Student: The target is a helix-turn-helix transcriptional regulator from Anaerococcus, possibly just one domain of it.

Target sequence: MKEGRFKGVVVIEKVNKRLGNKLRRLRENNGKTQKSLSELFGISVSAISMYETGYRVPSDDIKKKYAAYFNVPVGDIFFAD

Starting nanobody, numbered sequentially along the chain: DVQLVESGGGLVQPGGSLRLSCAASGDIFGVTVYGWYRQAPGKQRELVATIFNGGPTGYADSVKGRFTISRDNAKNTVYLQMNSLRPEDTAVYYCNAIRGSRYRPSIDYWGQGTLVTVSS

Co-folded model of the target and the binder:
Amino acid sequence: MKEGRFKGVVVIEKVNKRLGNKLRRLRENNGKTQKSLSELFGISVSAISMYETGYRVPSDDIKKKYAAYFNVPVGDIFFAD
Amino acid sequence: DVQLVESGGGLVQPGGSLRLSCAASGDIFGVTVYGWYRQAPGKQRELVATIFNGGPTGYADSVKGRFTISRDNAKNTVYLQMNSLRPEDTAVYYCNAIRGSRYRPSIDYWGQGTLVTVSS
Repeated sequence: MKEGRFKGVVVIEKVNKRLGNKLRRLRENNGKTQKSLSELFGISVSAISMYETGYRVPSDDIKKKYAAYFNVPVGDIFFAD
Repeated sequence: DVQLVESGGGLVQPGGSLRLSCAASGDIFGVTVYGWYRQAPGKQRELVATIFNGGPTGYADSVKGRFTISRDNAKNTVYLQMNSLRPEDTAVYYCNAIRGSRYRPSIDYWGQGTLVTVSS
């Protein structure tokens, strides 16, 4: 039995958690804390934490900040596997 | 290597305005974020504003609505427009450039600072 049929919930959660882990690794590899990155982006530390745990996907404006800061195309971070 | 030179500081009355400039030169094409920081006597250096490649900006809560960061790519210059200045804005203002990277720690570059004094 494949879980793909009700994957709307499971796939979204896996994509969010996989995206969250990718964002966490980008930050950690760059040597920034959640606090310092939140200050650079002008947002709360809790927002960064929610992105990295996968509970929330960044808005388009915040996606642009991630892409610009880490010098990676936005699609490579947010829309590619 | 990146060189940053600030200018535009000075003495200004409360409620006044100043525009700071930061001229960037050297190996600047890898810079991903420019920022303004400030340090008042006896205090820690604090972030004031950032501007990212592509235009997004960020601000400290203490300056939102009063300060505006911008850049002129043709002149490789970053600006901080400071309006409605208060005595607590008195500080040395530093330009910062960050070379961000996907796979390794970022590299920060700093200017020499320019003094802003807000006093009657």

Tutor: The structures and binding outcomes here are all computed, and none comes from a measurement.

Student: What happens when the nanobody's arginine 104 changes to alanine?

Tutor: Predicted affinity increases. In CDR3, Arg104 only grazes the target's Asn29 and Asn30, whereas Ala104 hydrogen-bonds to Asn30 through its backbone. Shedding a long, little-used side chain may let the loop settle, although a few contacts elsewhere are lost. This mutant becomes the running best.

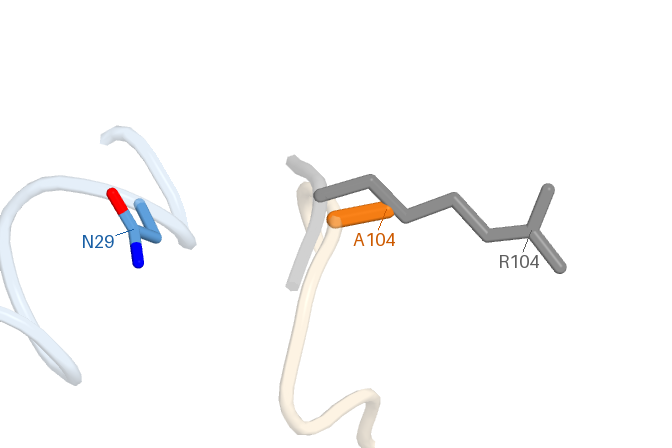
Arginine 104 to alanine near target Asn29, with the old side chain gray, the new one orange and target residues blue. The close-ups each come from a single predicted structure, whose polar contacts are dashed; only those that persist from model to model count as bonds in the text.

Student: And threonine 50 to valine, in CDR2?

Tutor: That gives a predicted loss. Thr50 hydrogen-bonds to the backbone of target Leu40. Valine has a similar shape but no hydroxyl, and hardly reaches Leu40, so the missing bond is the likely cost. Ala104 remains our only substitution.

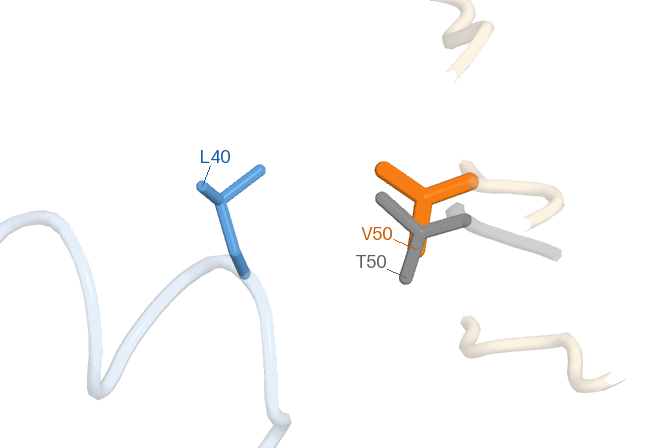
Threonine 50 to valine beside target Leu40.

Student: How about phenylalanine 52 to tryptophan with glycine 58 to aspartate?

Tutor: Predicted affinity falls sharply, and no reliable binding arrangement emerges. In CDR2, Phe52 nestles among the target's Leu40, Phe41, Lys65 and Ala68, while Gly58 brushes Lys65. A larger ring or a new charge could disturb this patch, but the pair doesn't tell us which.

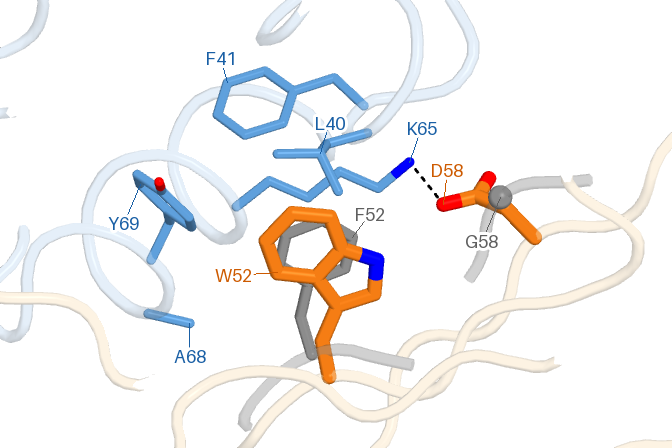
Phenylalanine 52 to tryptophan and glycine 58 to aspartate, with target Leu40, Phe41, Lys65, Ala68 and Tyr69.

Student: Serine 101 to proline, together with tyrosine 103 to asparagine?

Tutor: A large predicted loss, leaving the placement uncertain. The backbone of Ser101 hydrogen-bonds to target Asn30, while Tyr103 has no lasting contact. Proline restricts the backbone and lacks an amide hydrogen, which might upset CDR3, though either substitution could be responsible.

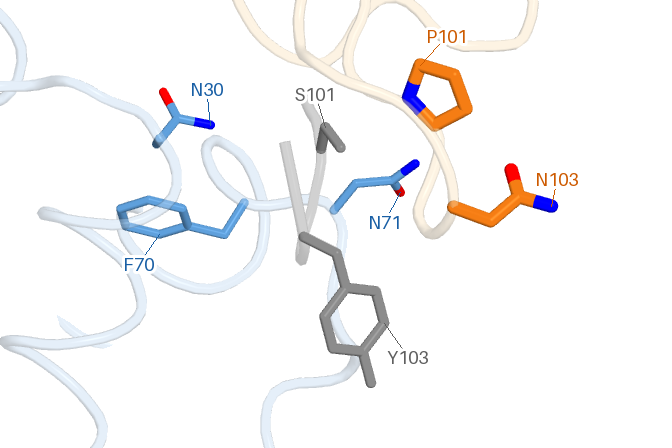
Serine 101 to proline and tyrosine 103 to asparagine, overlaid on the earlier pose near target Asn30, Phe70 and Asn71.

Student: What about threonine 32 to valine and proline 56 to glycine?

Tutor: Predicted affinity drops steeply, with no dependable pose. In CDR1, Thr32 hydrogen-bonds to the target's Ala68 backbone and rests against Asn71. In CDR2, Pro56 lies against target Lys64 and Lys65. The mutant removes both a hydroxyl and a rigid ring, so their effects are entangled.

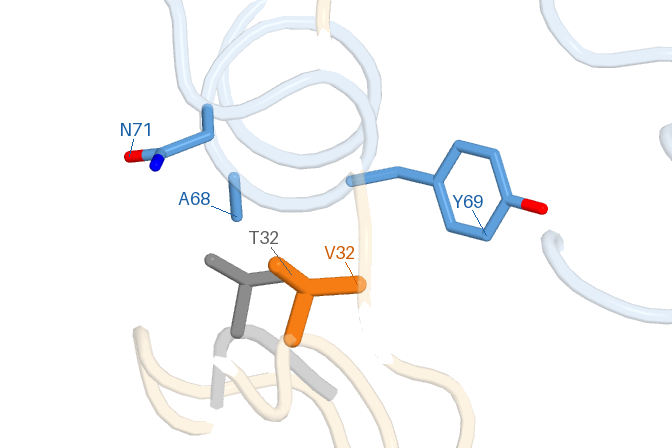
Threonine 32 to valine, with target Ala68, Tyr69 and Asn71.

Student: Suppose tyrosine 103 goes to aspartate and serine 106 to asparagine.

Tutor: The result is a predicted gain. Asp103 just brushes target Asn29. Like serine, Asn106 hydrogen-bonds to target Asn30 and leans on Tyr69, but its bond to Tyr69 now goes to the backbone, perhaps thanks to its longer reach. The nanobody's Gly100 also gains a backbone bond to target Asn71. Neither substitution can claim sole credit, and both join Ala104 in the running best.

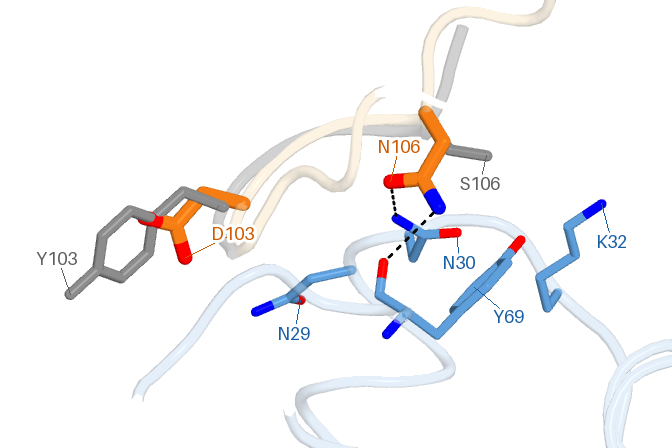
Serine 106 to asparagine and tyrosine 103 to aspartate, with target Asn29, Asn30, Lys32 and Tyr69.

Student: Threonine 32 to leucine, plus tyrosine 59 to phenylalanine?

Tutor: Predicted affinity decreases greatly. Leu32 still touches target Asn71 but loses threonine's bond to Ala68, and the nanobody's Gly100 and Ser101 lose their backbone bonds too. Position 59 skims target Gly42 with either ring. That points toward position 32, without isolating it.

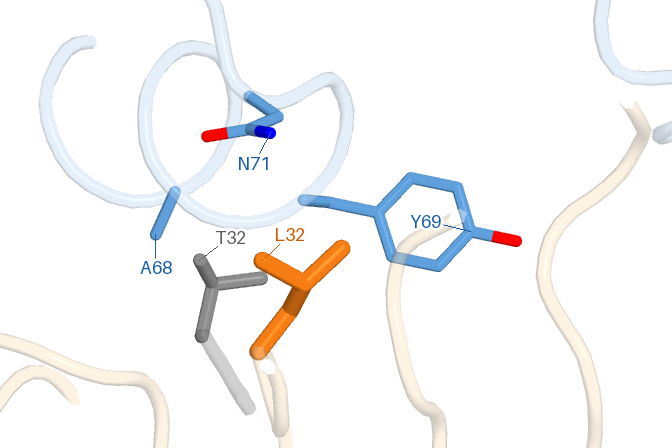
Threonine 32 to leucine, with target Ala68, Tyr69 and Asn71.

Student: What does asparagine 106 to alanine do?

Tutor: It lowers predicted affinity. Ala106 makes a backbone bond with target Asn30, but gives up asparagine's side-chain bonds and its contact with Tyr69. CDR1 also shifts off target Ala68. The amide appears to be useful here.

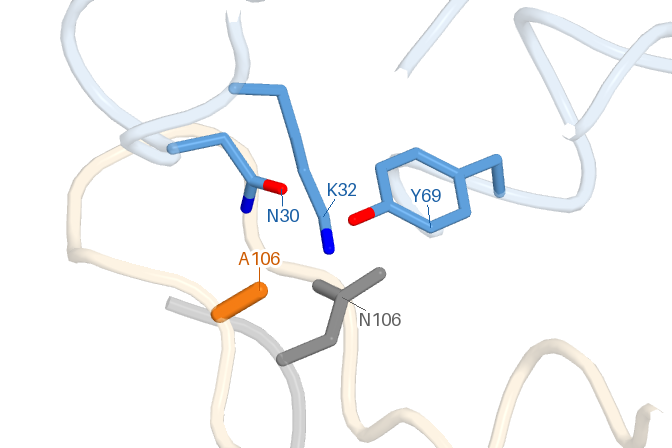
Asparagine 106 to alanine, with target Asn30, Lys32 and Tyr69.

Student: And threonine 50 to isoleucine with proline 105 to phenylalanine?

Tutor: The predicted loss is large, and the nanobody finds no convincing position. Isoleucine, like valine, cannot make Thr50's bond to target Leu40. Pro105 has only slight contact with target Asn29 and Asn30 but may shape CDR3, so both could contribute.

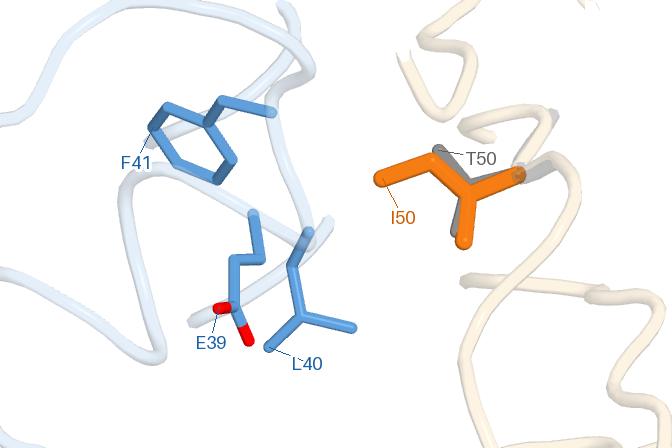
Threonine 50 to isoleucine, overlaid on the earlier pose near target Glu39, Leu40 and Phe41.

Student: Phenylalanine 52 to asparagine?

Tutor: Predicted affinity plunges, and the docking becomes unreliable. In the running best, Phe52 presses against target Phe41, Lys65 and Ala68. A small polar amide is probably a poor replacement for a ring on this largely nonpolar surface.

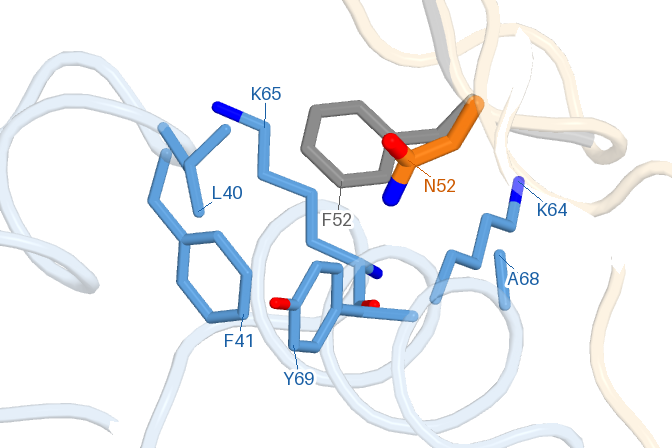
Phenylalanine 52 to asparagine, overlaid on the earlier pose near target Leu40, Phe41, Lys64, Lys65, Ala68 and Tyr69.

Student: How does tyrosine 59 to glutamate fare with asparagine 106 to leucine?

Tutor: It brings a heavy predicted loss, with no trustworthy pose. Leucine is close to asparagine in size but cannot make its side-chain bonds to target Asn30 and Tyr69. The new charge at 59, near target Gly42, may matter as well.

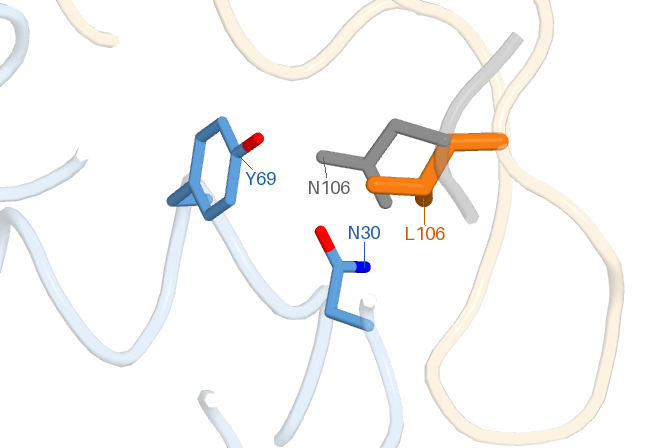
Asparagine 106 to leucine, overlaid on the earlier pose near target Asn30 and Tyr69.

Student: Serine 101 to tryptophan and alanine 104 to serine?

Tutor: Predicted affinity decreases markedly. Ser104 keeps the backbone bond to target Asn30, but Trp101 loses its own and only grazes Phe70 and Asn71. The nanobody's Arg102 also loses its backbone bond with target Phe70. The bulky ring may displace the loop, though Ser104 isn't cleared.

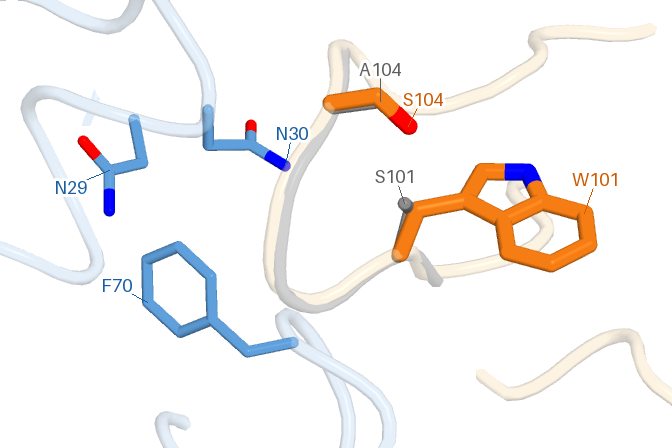
Serine 101 to tryptophan and alanine 104 to serine, with target Asn29, Asn30 and Phe70.

Student: What about glycine 58 to serine?

Tutor: Predicted affinity rises. Gly58 merely skims target Phe41, Gly42 and Lys65, whereas Ser58 hydrogen-bonds to the Leu40 backbone. The nanobody's Thr50 loses its bond there, so a small hydroxyl at 58 seems to take over the job, though the contacts don't show why the trade helps. Ser58 joins the running best.

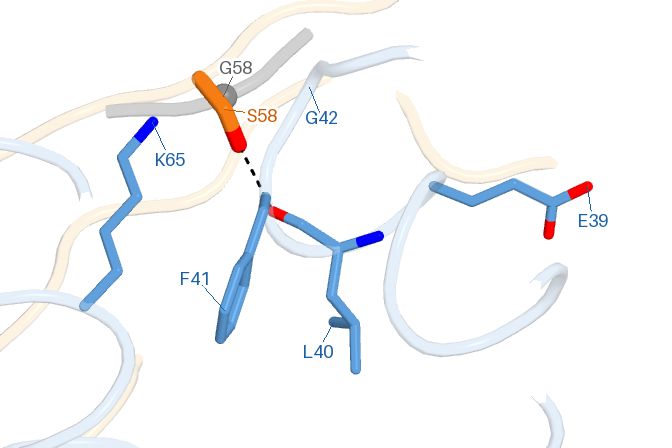
Glycine 58 to serine, with target Glu39, Leu40, Phe41, Gly42 and Lys65.

Student: And serine 101 to glycine?

Tutor: A predicted loss. The backbone bond to target Asn30 disappears, leaving faint contact with Asn30, Phe70 and Asn71. Together with the proline and tryptophan mutants, this suggests serine supports a loop shape that presents the backbone well.

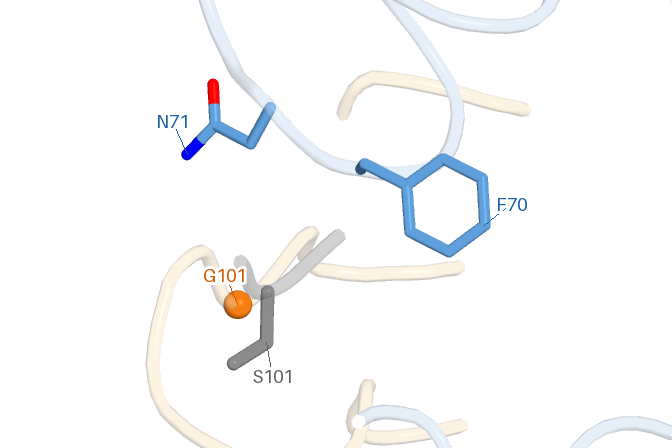
Serine 101 to glycine, with target Phe70 and Asn71.

Student: Asparagine 106 to isoleucine?

Tutor: Predicted affinity goes down substantially. Ile106 lies against target Asn30, Tyr69 and Phe70 but bonds to none of them, and the nanobody's Ala104 loses its bond to Asn30. Nonpolar contact apparently cannot replace hydrogen bonding here, consistent with alanine and leucine.

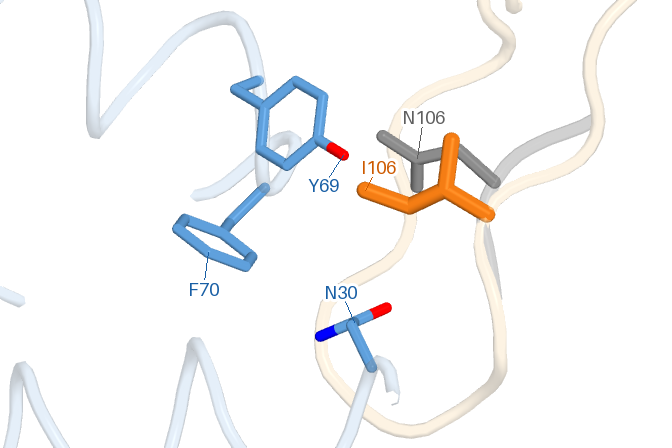
Asparagine 106 to isoleucine, with target Asn30, Tyr69 and Phe70.

Student: What comes of proline 56 to lysine?

Tutor: A large predicted loss. Lys56 forms a salt bridge with target Asp61 and still touches Lys65, but it brings a positive charge close to Lys64. CDR1 also loses packing on target Ala68. Repulsion and the loss of proline's rigidity may outweigh the salt bridge.

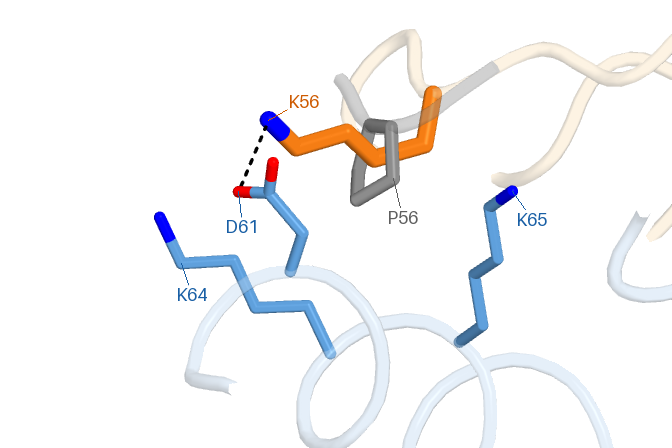
Proline 56 to lysine, with target Asp61, Lys64 and Lys65.

Student: Proline 56 to isoleucine, with alanine 104 to threonine?

Tutor: Predicted affinity declines sharply. Ile56 still meets target Lys64 and Lys65, Thr104 keeps the backbone bond to Asn30, and only the nanobody's Val33 loses contact, with target Ala68. The contacts explain little. Every replacement of Pro56 so far hints that its ring matters, but Thr104 could be involved.

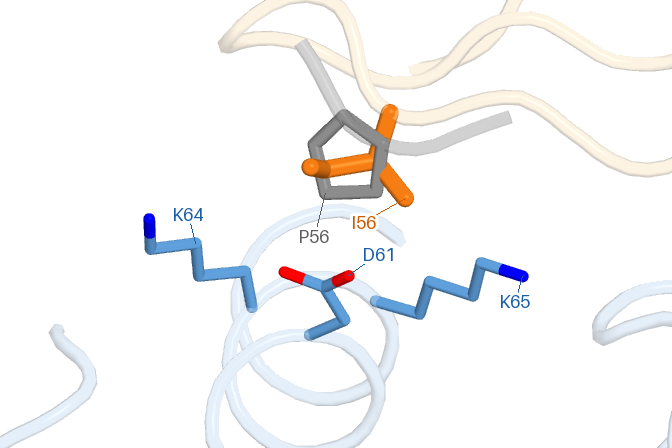
Proline 56 to isoleucine, with target Asp61, Lys64 and Lys65.

Student: And phenylalanine 52 to threonine?

Tutor: The predicted loss is severe, with no settled pose. Threonine is probably too small to span target Leu40, Phe41, Lys65 and Ala68. Since the asparagine and tryptophan mutants also lose, the patch seems to suit phenylalanine's particular size and shape.

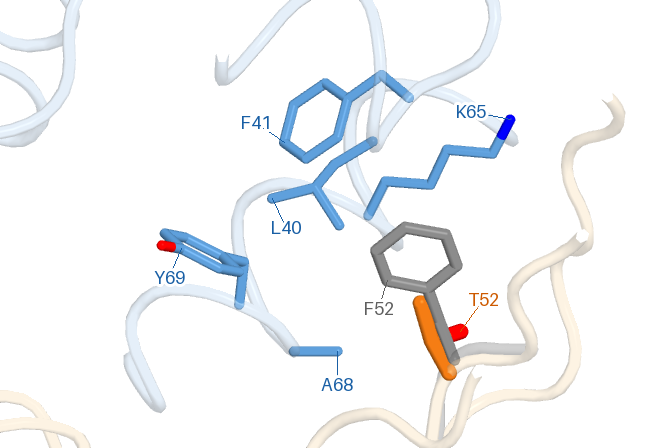
Phenylalanine 52 to threonine, overlaid on the earlier pose near target Leu40, Phe41, Lys65, Ala68 and Tyr69.

Student: Serine 58 to threonine, with arginine 102 to tryptophan?

Tutor: Predicted affinity is essentially unchanged. Thr58 keeps the bond to target Leu40, adds packing on Leu40 and Phe41, and bonds to Lys65. Trp102, like arginine, has a backbone bond with target Phe70 and rests on Val72. Both may be tolerated, or their effects may cancel. The running best keeps Ser58 and Arg102.

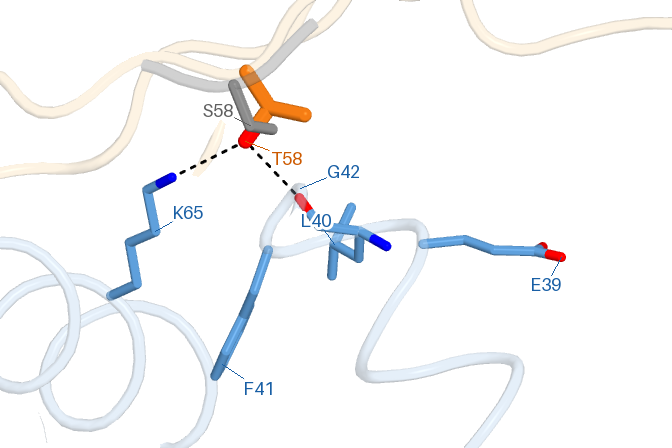
Serine 58 to threonine, with target Glu39, Leu40, Phe41, Gly42 and Lys65.

Student: Which design comes out best overall?

Tutor: The one carrying Ser58, Asp103, Ala104 and Asn106. Its predicted affinity is far above the starting nanobody's, with moderate confidence in the modelled interface.

Final sequence: DVQLVESGGGLVQPGGSLRLSCAASGDIFGVTVYGWYRQAPGKQRELVATIFNGGPTSYADSVKGRFTISRDNAKNTVYLQMNSLRPEDTAVYYCNAIRGSRDAPNIDYWGQGTLVTVSS

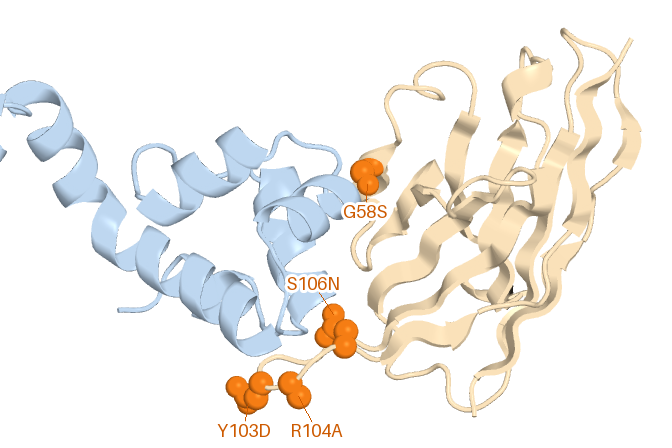
The whole final complex, with the target pale blue, the nanobody pale orange and side chains that differ from the start as orange spheres.

Student: So what does this target want from a binder?

Tutor: The predictions favor a nonpolar center surrounded by hydrogen bonds. The binder's Phe52 covers target Leu40, Phe41, Lys65 and Ala68, with Val33, Leu47 and Ile98 packing nearby and a rigid Pro56 against the target's Lys64 and Lys65. Small hydroxyl side chains suit the exposed target backbone: Ser58 at Leu40 and, less firmly established, Thr32 at Ala68.

In CDR3, they favor Ser101 and a small Ala104, whose backbones bond to target Asn30, and the amide of Asn106, which links target Asn30 and Tyr69. Position 102 bonds to target Phe70 through its backbone and may accept different large side chains.

They weigh against replacing Phe52 or Ser101, putting a nonpolar side chain at 106, removing a hydroxyl that bonds to the target's backbone, and placing a positive charge at 56 beside the target's lysines.